# Reshaping a minibinder's interface with an MJ1316 domain protein

The target was the MJ1316 RNA cyclic group end recognition domain-containing protein from Pontiella.

Target sequence: METIQQLLNRIRWDENFGRGDFTVGIYDRVKDAVEFQPLENLKQENGNHFSFTVCMEGEIVTIPFHRIRAVRKNGETIWQR

Starting minibinder: MSRLERRIAALEREIQRELDGASEPYFMSIFIHYARLRAARRRRDEALYEEVRRKFRAFLRALAQ

All structures and binding outcomes here were computed predictions, not laboratory measurements.

## Charged edges and the nonpolar center

The first variant put glycine in place of the binder's Asp20, tyrosine in place of Arg36, valine in place of Glu51 and leucine in place of Phe59. It was predicted to engage the target far less strongly than the starting design, which remained the template, the best design so far. Asp20 and Glu51 had formed salt bridges with the target's Arg12 and Lys43, respectively. Arg36 had rested against target Glu40 and Lys43, and Phe59 against target Gln44 and His49. No reliable pose emerged, so the lost charge pairs were only a possible cause.

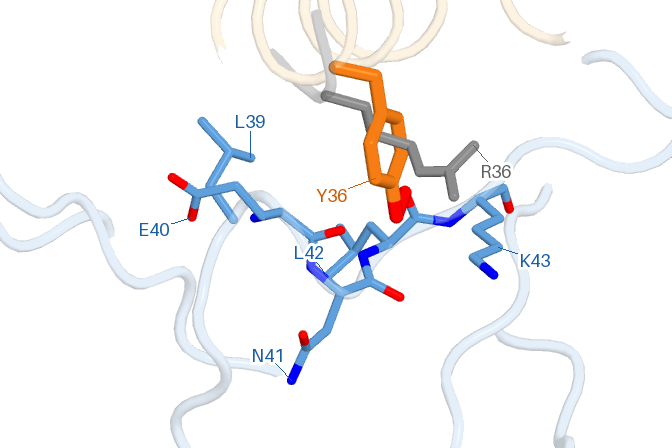
Tyrosine (orange) in place of Arg36 (gray), with target residues Leu39 through Lys43 in blue. Only one of the repeated predictions is pictured each time, with dashes for its possible hydrogen bonds; the text follows the consensus of the predictions, so the two can differ.

With valine in place of Pro25 and lysine in place of Met28, predicted binding weakened sharply relative to the template. On helix 2, Pro25 had touched target His49 and Phe50, while Met28 sat among target Ile4, Leu8 and Phe65. The variant could not be placed confidently, but burying a charge in that nonpolar patch was probably costly.

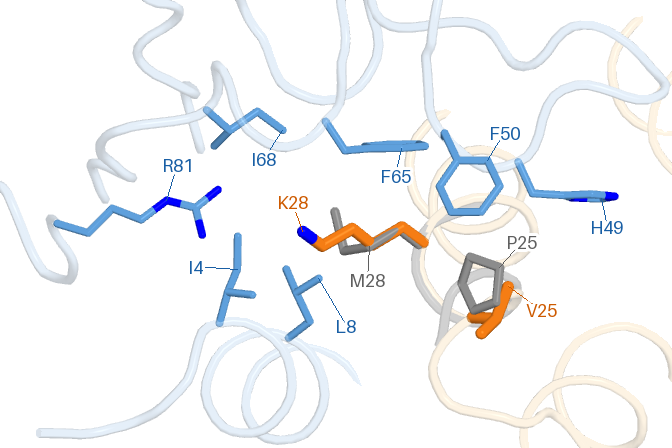
Lysine in place of Met28 and valine in place of Pro25, overlaid on the template's pose near target Ile4, Leu8, His49, Phe50 and Phe65.

Lysine in place of Arg42 and tryptophan in place of Phe59 were expected to roughly preserve affinity, and the template stood. Lys42 traded a salt bridge with target Glu40 for one with target Asp21. Trp59 still met the target's His49 but left its Gln44, which also lost a hydrogen bond from binder Ser29. These edges appeared adaptable.

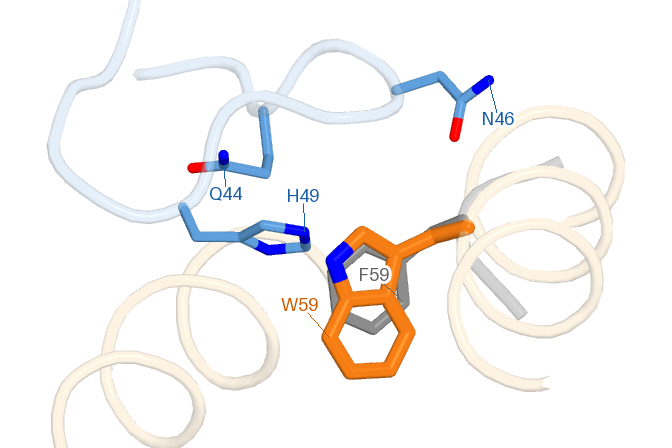
Tryptophan in place of Phe59, beside target Gln44, Asn46 and His49.

Valine in place of Phe31, with alanine in place of Arg36, greatly weakened predicted affinity. Phe31 had lain against target Leu8, Ile11 and Arg12, a surface that valine may have been too short to cover. The new pose was uncertain, and Arg36 had been shortened too, so neither change could be blamed alone.

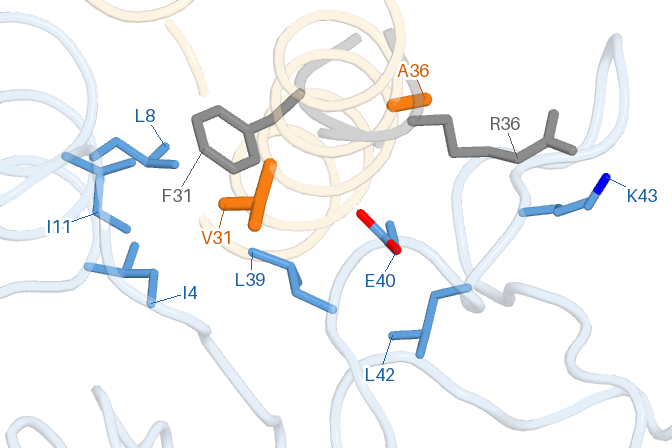
Valine in place of Phe31 and alanine in place of Arg36, near target Leu8, Ile11, Glu40 and Lys43.

## Around the target's Lys43 and Gln44

A variant with leucine in place of His33 and isoleucine in place of Arg36 was modelled as engaging far less strongly than the template. His33 had leaned on target Gln44, and Arg36 on target Glu40 and Lys43. Purely hydrocarbon side chains perhaps suited this polar stretch poorly, though there was no dependable pose to check.

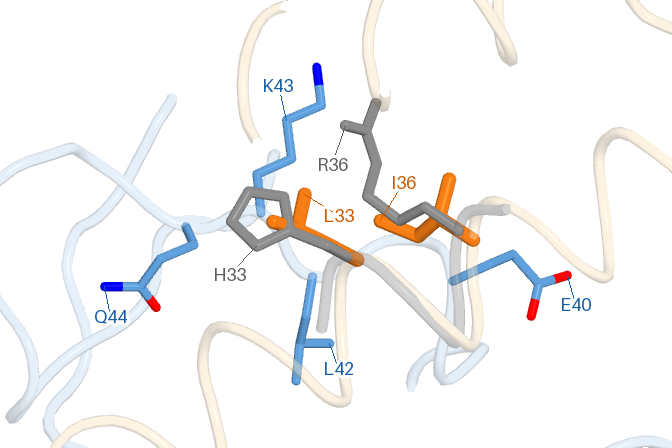
Isoleucine in place of Arg36 and leucine in place of His33, overlaid on the template's pose near target Glu40, Lys43 and Gln44.

For tryptophan in place of Glu51 and leucine in place of Ala58, both on helix 3, the prediction was much weaker binding. Ala58 had only grazed target Asn46, whereas Glu51 had paired with target Lys43. Lost charge or added bulk could have explained the result, but the new contacts remained unresolved.

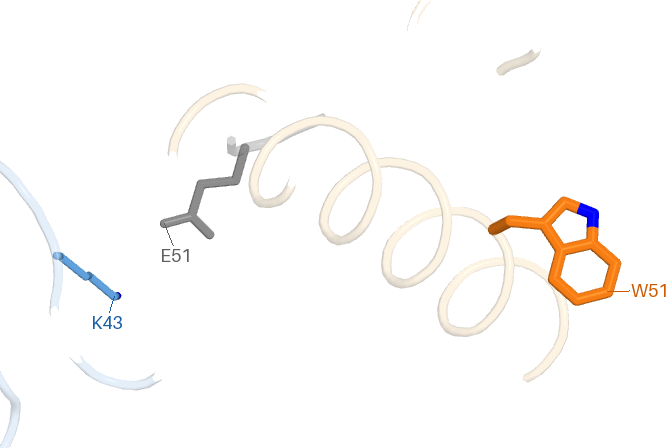
Tryptophan in place of Glu51, overlaid on the template's pose beside target Lys43.

Glutamine in place of Arg36 was expected to keep about the template's affinity and was not carried forward. Gln36 touched target Lys43 without arginine's like-charge repulsion, but no longer reached target Glu40. Binder Phe31 and Tyr34 picked up target Phe17, and Phe31 also target Leu39, while binder Arg38 lost its hydrogen bond to the backbone of target Gly18. Arginine itself therefore seemed dispensable at position 36.

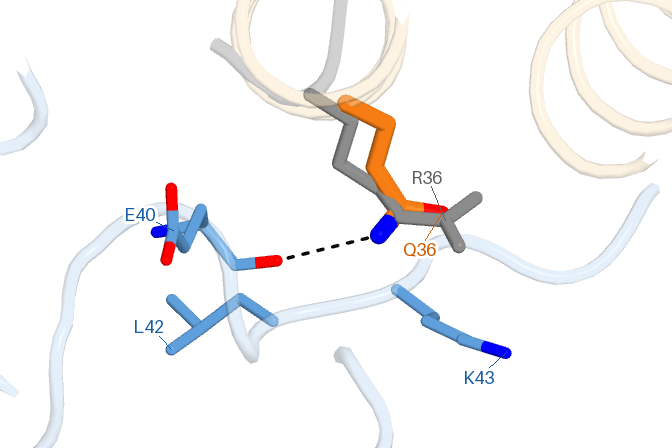
Glutamine in place of Arg36, near target Glu40, Leu42 and Lys43.

## Along the target's first helix

Glutamate in place of Gln16, tyrosine in place of Phe27, serine in place of Ala35 and leucine in place of Arg38 together cut predicted affinity steeply. Gln16 and Arg38 had hydrogen-bonded to the target's Arg12 and Gly18 backbone, respectively. Phe27 had covered target Gln5, Leu8 and Asn9, and Ala35 had touched target Leu39. With no trustworthy pose, the cause stayed open.

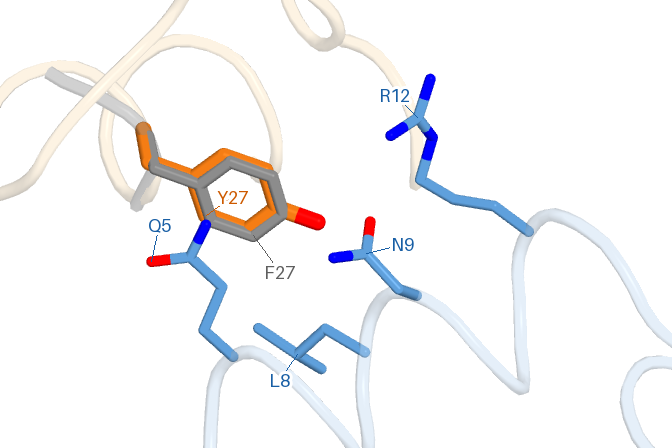
Tyrosine in place of Phe27, overlaid on the template's pose near target Gln5, Leu8, Asn9 and Arg12.

The next variant had methionine in place of Leu19, isoleucine in place of Phe31, proline in place of Ala39 and isoleucine in place of Glu51. It was predicted to engage far less strongly and had no clear placement. Leu19 had rested on target Arg12, and Ala39 on target Glu40. Proline could have distorted helix 2, but the Phe31 ring and the Glu51 charge were also gone.

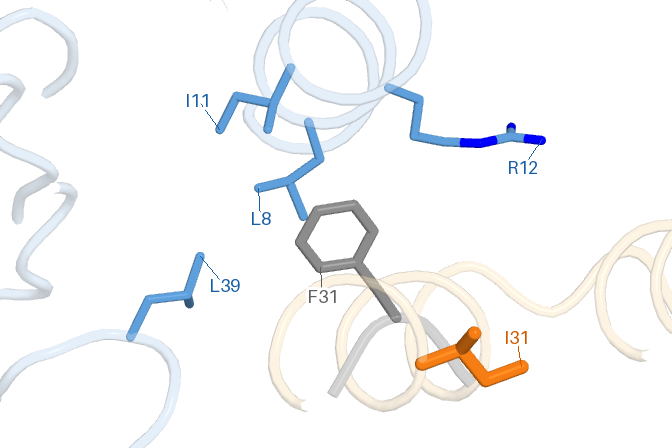
Isoleucine in place of Phe31, overlaid on the template's pose among target Leu8, Ile11, Arg12 and Leu39.

With histidine in place of Phe31 and phenylalanine in place of Leu63, computed binding fell far below the template's, leaving the pose in doubt. Leu63 had merely brushed target His49. Histidine kept a ring at position 31 but was plausibly too polar for target Leu8 and Ile11, although the larger Phe63 may have contributed.

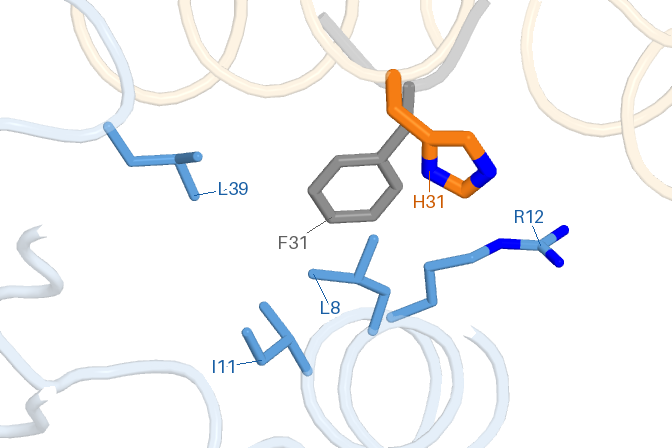
Histidine in place of Phe31, overlaid on the template's pose among target Leu8, Ile11, Arg12 and Leu39.

Tryptophan in place of Tyr34 improved predicted affinity, and this variant became the template. Tyrosine had contacted target Arg12, and the broader indole reached target Ile11 as well, probably burying more nonpolar surface. Binder Phe31 exchanged target Ile11 for Leu39. Binder Arg38 added a hydrogen bond to the backbone of target Gly20, and binder Arg42 a salt bridge to target Asp21.

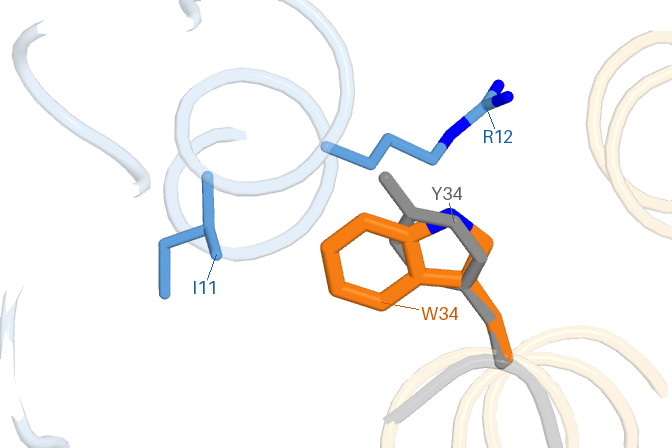
Tryptophan in place of Tyr34, beside target Ile11 and Arg12.

## The surface by the target's Phe65 and Leu39

Phenylalanine in place of Met28, with leucine in place of Lys55, was expected to leave affinity about level, so the template stayed. Met28 had touched target Leu8 and Phe65, and the ring added target Ile4 and Ile68. Leu55, however, gave up a salt bridge with target Glu45 and only skimmed target Gln44. A gain and a loss may have cancelled.

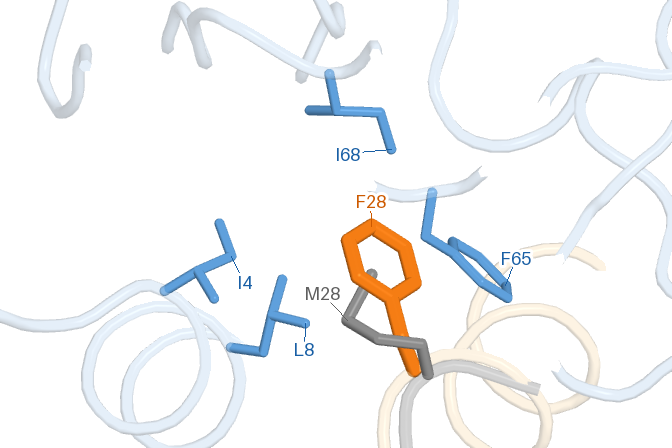
Phenylalanine in place of Met28, among target Ile4, Leu8, Phe65 and Ile68.

Isoleucine in place of Leu19, threonine in place of Phe31, phenylalanine in place of Ile32 and histidine in place of Arg43 severely weakened predicted affinity. Leu19 and Phe31 had both met target Arg12, Ile32 had fitted among target Leu42, Lys43, Gln44, Phe52 and Phe65, and Arg43 had paired with target Glu40. Without a credible pose, a cavity at position 31, crowding at 32 and the missing salt bridge all remained possible causes.

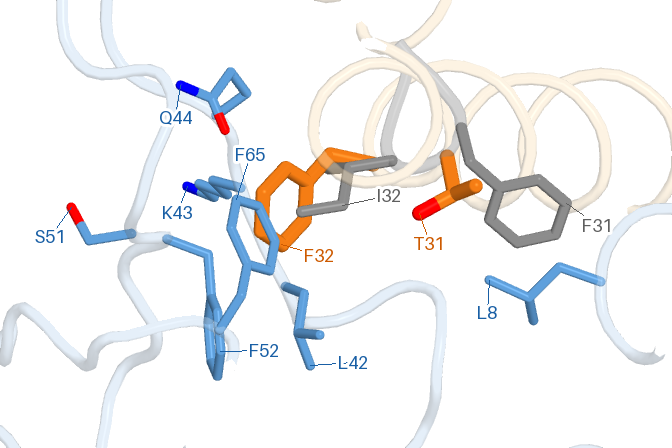
Phenylalanine in place of Ile32 and threonine in place of Phe31, overlaid on the template's pose near target Leu8, Leu42, Phe52 and Phe65.

Another variant combined arginine in place of Pro25, histidine in place of Tyr26, phenylalanine in place of Met28 and isoleucine in place of Ala35. It was predicted to engage more strongly and became the template. Arg25 kept target Phe50 but left target His49, which His26 still touched. Phe28 added target Ile4, Leu39 and Ile68, and Ile35 extended from target Leu39 to Glu40. Fuller packing presumably outweighed lost contacts with target Gly20, Asp21 and Phe52, though no single change could be credited.

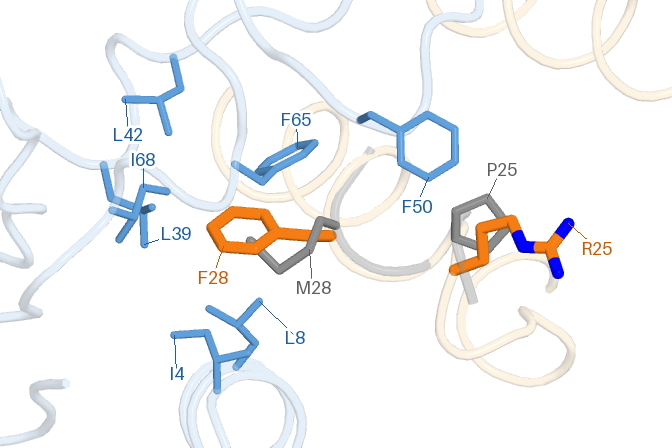
Phenylalanine in place of Met28 and arginine in place of Pro25, near target Ile4, Leu8, Leu39, Phe50, Phe65 and Ile68.

## The binder's middle helix and its flanks

For glutamate in place of Ala10, predicted binding was essentially unchanged, and the template was retained. Neither side chain at this helix 1 position made lasting contact with the target.

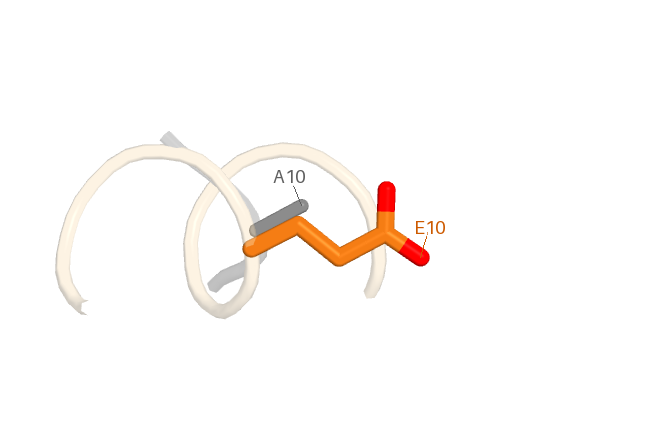
Glutamate in place of Ala10, with no target residue close enough to draw.

The variant with alanine in place of Ser29 and glutamine in place of Lys55 was expected to gain affinity and became the template. Ser29 had hydrogen-bonded to the target's Gln44 and His49 backbone, whereas Ala29 nestled against both residues and target Phe65. Lys55 had paired with target Glu45 but sat near the positive target Lys43, and neutral Gln55 stayed against that glutamate. Better packing, relieved repulsion or both may have helped.

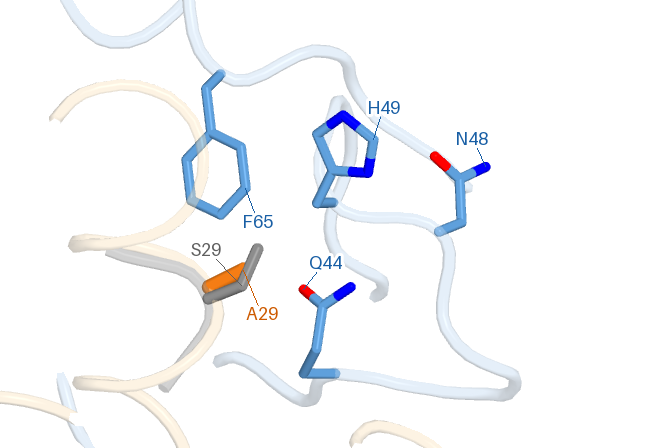
Alanine in place of Ser29, near target Gln44, Asn48, His49 and Phe65.

Alanine in place of Gln16, glutamine in place of Glu24, alanine in place of Ile35 and serine in place of Gln65 greatly lowered predicted affinity. Ala16 lost the hydrogen bond to target Arg12 and contact with target Trp13, and Ala35 no longer reached target Glu40. Position 24 went from grazing target Gln5 to resting on target Ile4, while position 65 still had no steady partner. The binder shifted, with its Leu19 leaving target Arg12. Since earlier templates had tolerated Ala35, losing Gln16 was a plausible but unproven cause.

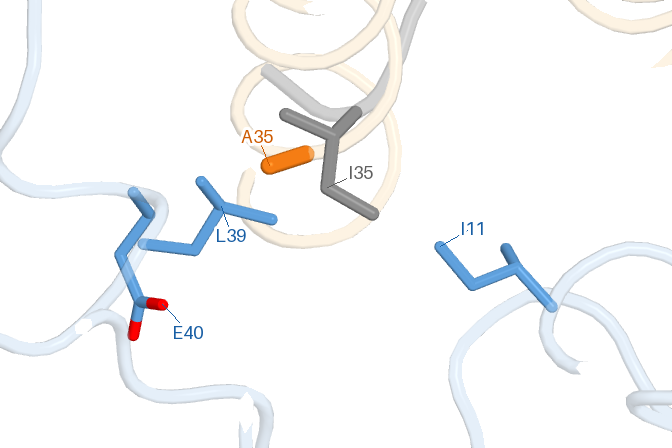
Alanine in place of Ile35, near target Ile11, Leu39 and Glu40.

## The interface as a whole

The best design carried Arg25, His26, Phe28, Ala29, Trp34, Ile35 and Gln55. Its interface was confidently modelled, and it was predicted to bind far better than the starting design.

Final sequence: MSRLERRIAALEREIQRELDGASERHFFAIFIHWIRLRAARRRRDEALYEEVRRQFRAFLRALAQ

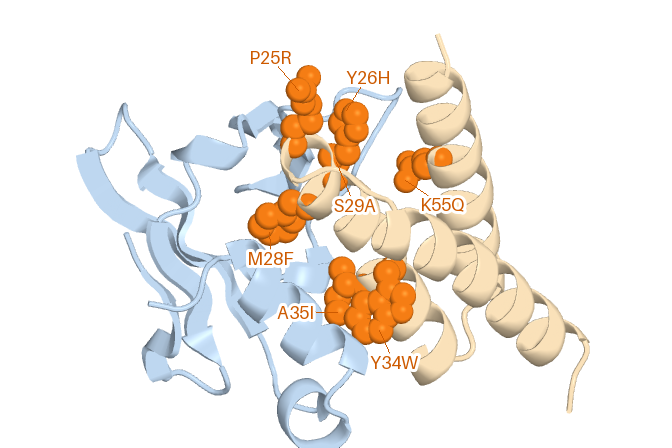
The final complex, with the target pale blue, the binder pale orange and side chains that differ from the start as orange spheres.

The predictions favored a nonpolar face on binder helix 2: phenylalanines at 27, 28 and 31, alanine at 29, isoleucines at 32 and 35, and tryptophan at 34, the only gain traced to a single change. Around it, the favored design kept polar partners: binder Gln16 and Asp20 for target Arg12, binder Arg42 and Arg43 for target Glu40, and binder Glu51 for target Lys43, with neutral Gln55 nearby.

The predictions disfavored variants with a smaller or more polar residue at binder position 31, a charge at 28, proline within the middle of helix 2, or nonpolar replacements for Gln16, Arg36 or Glu51. Each of these came with other changes, so they remained cautions rather than rules.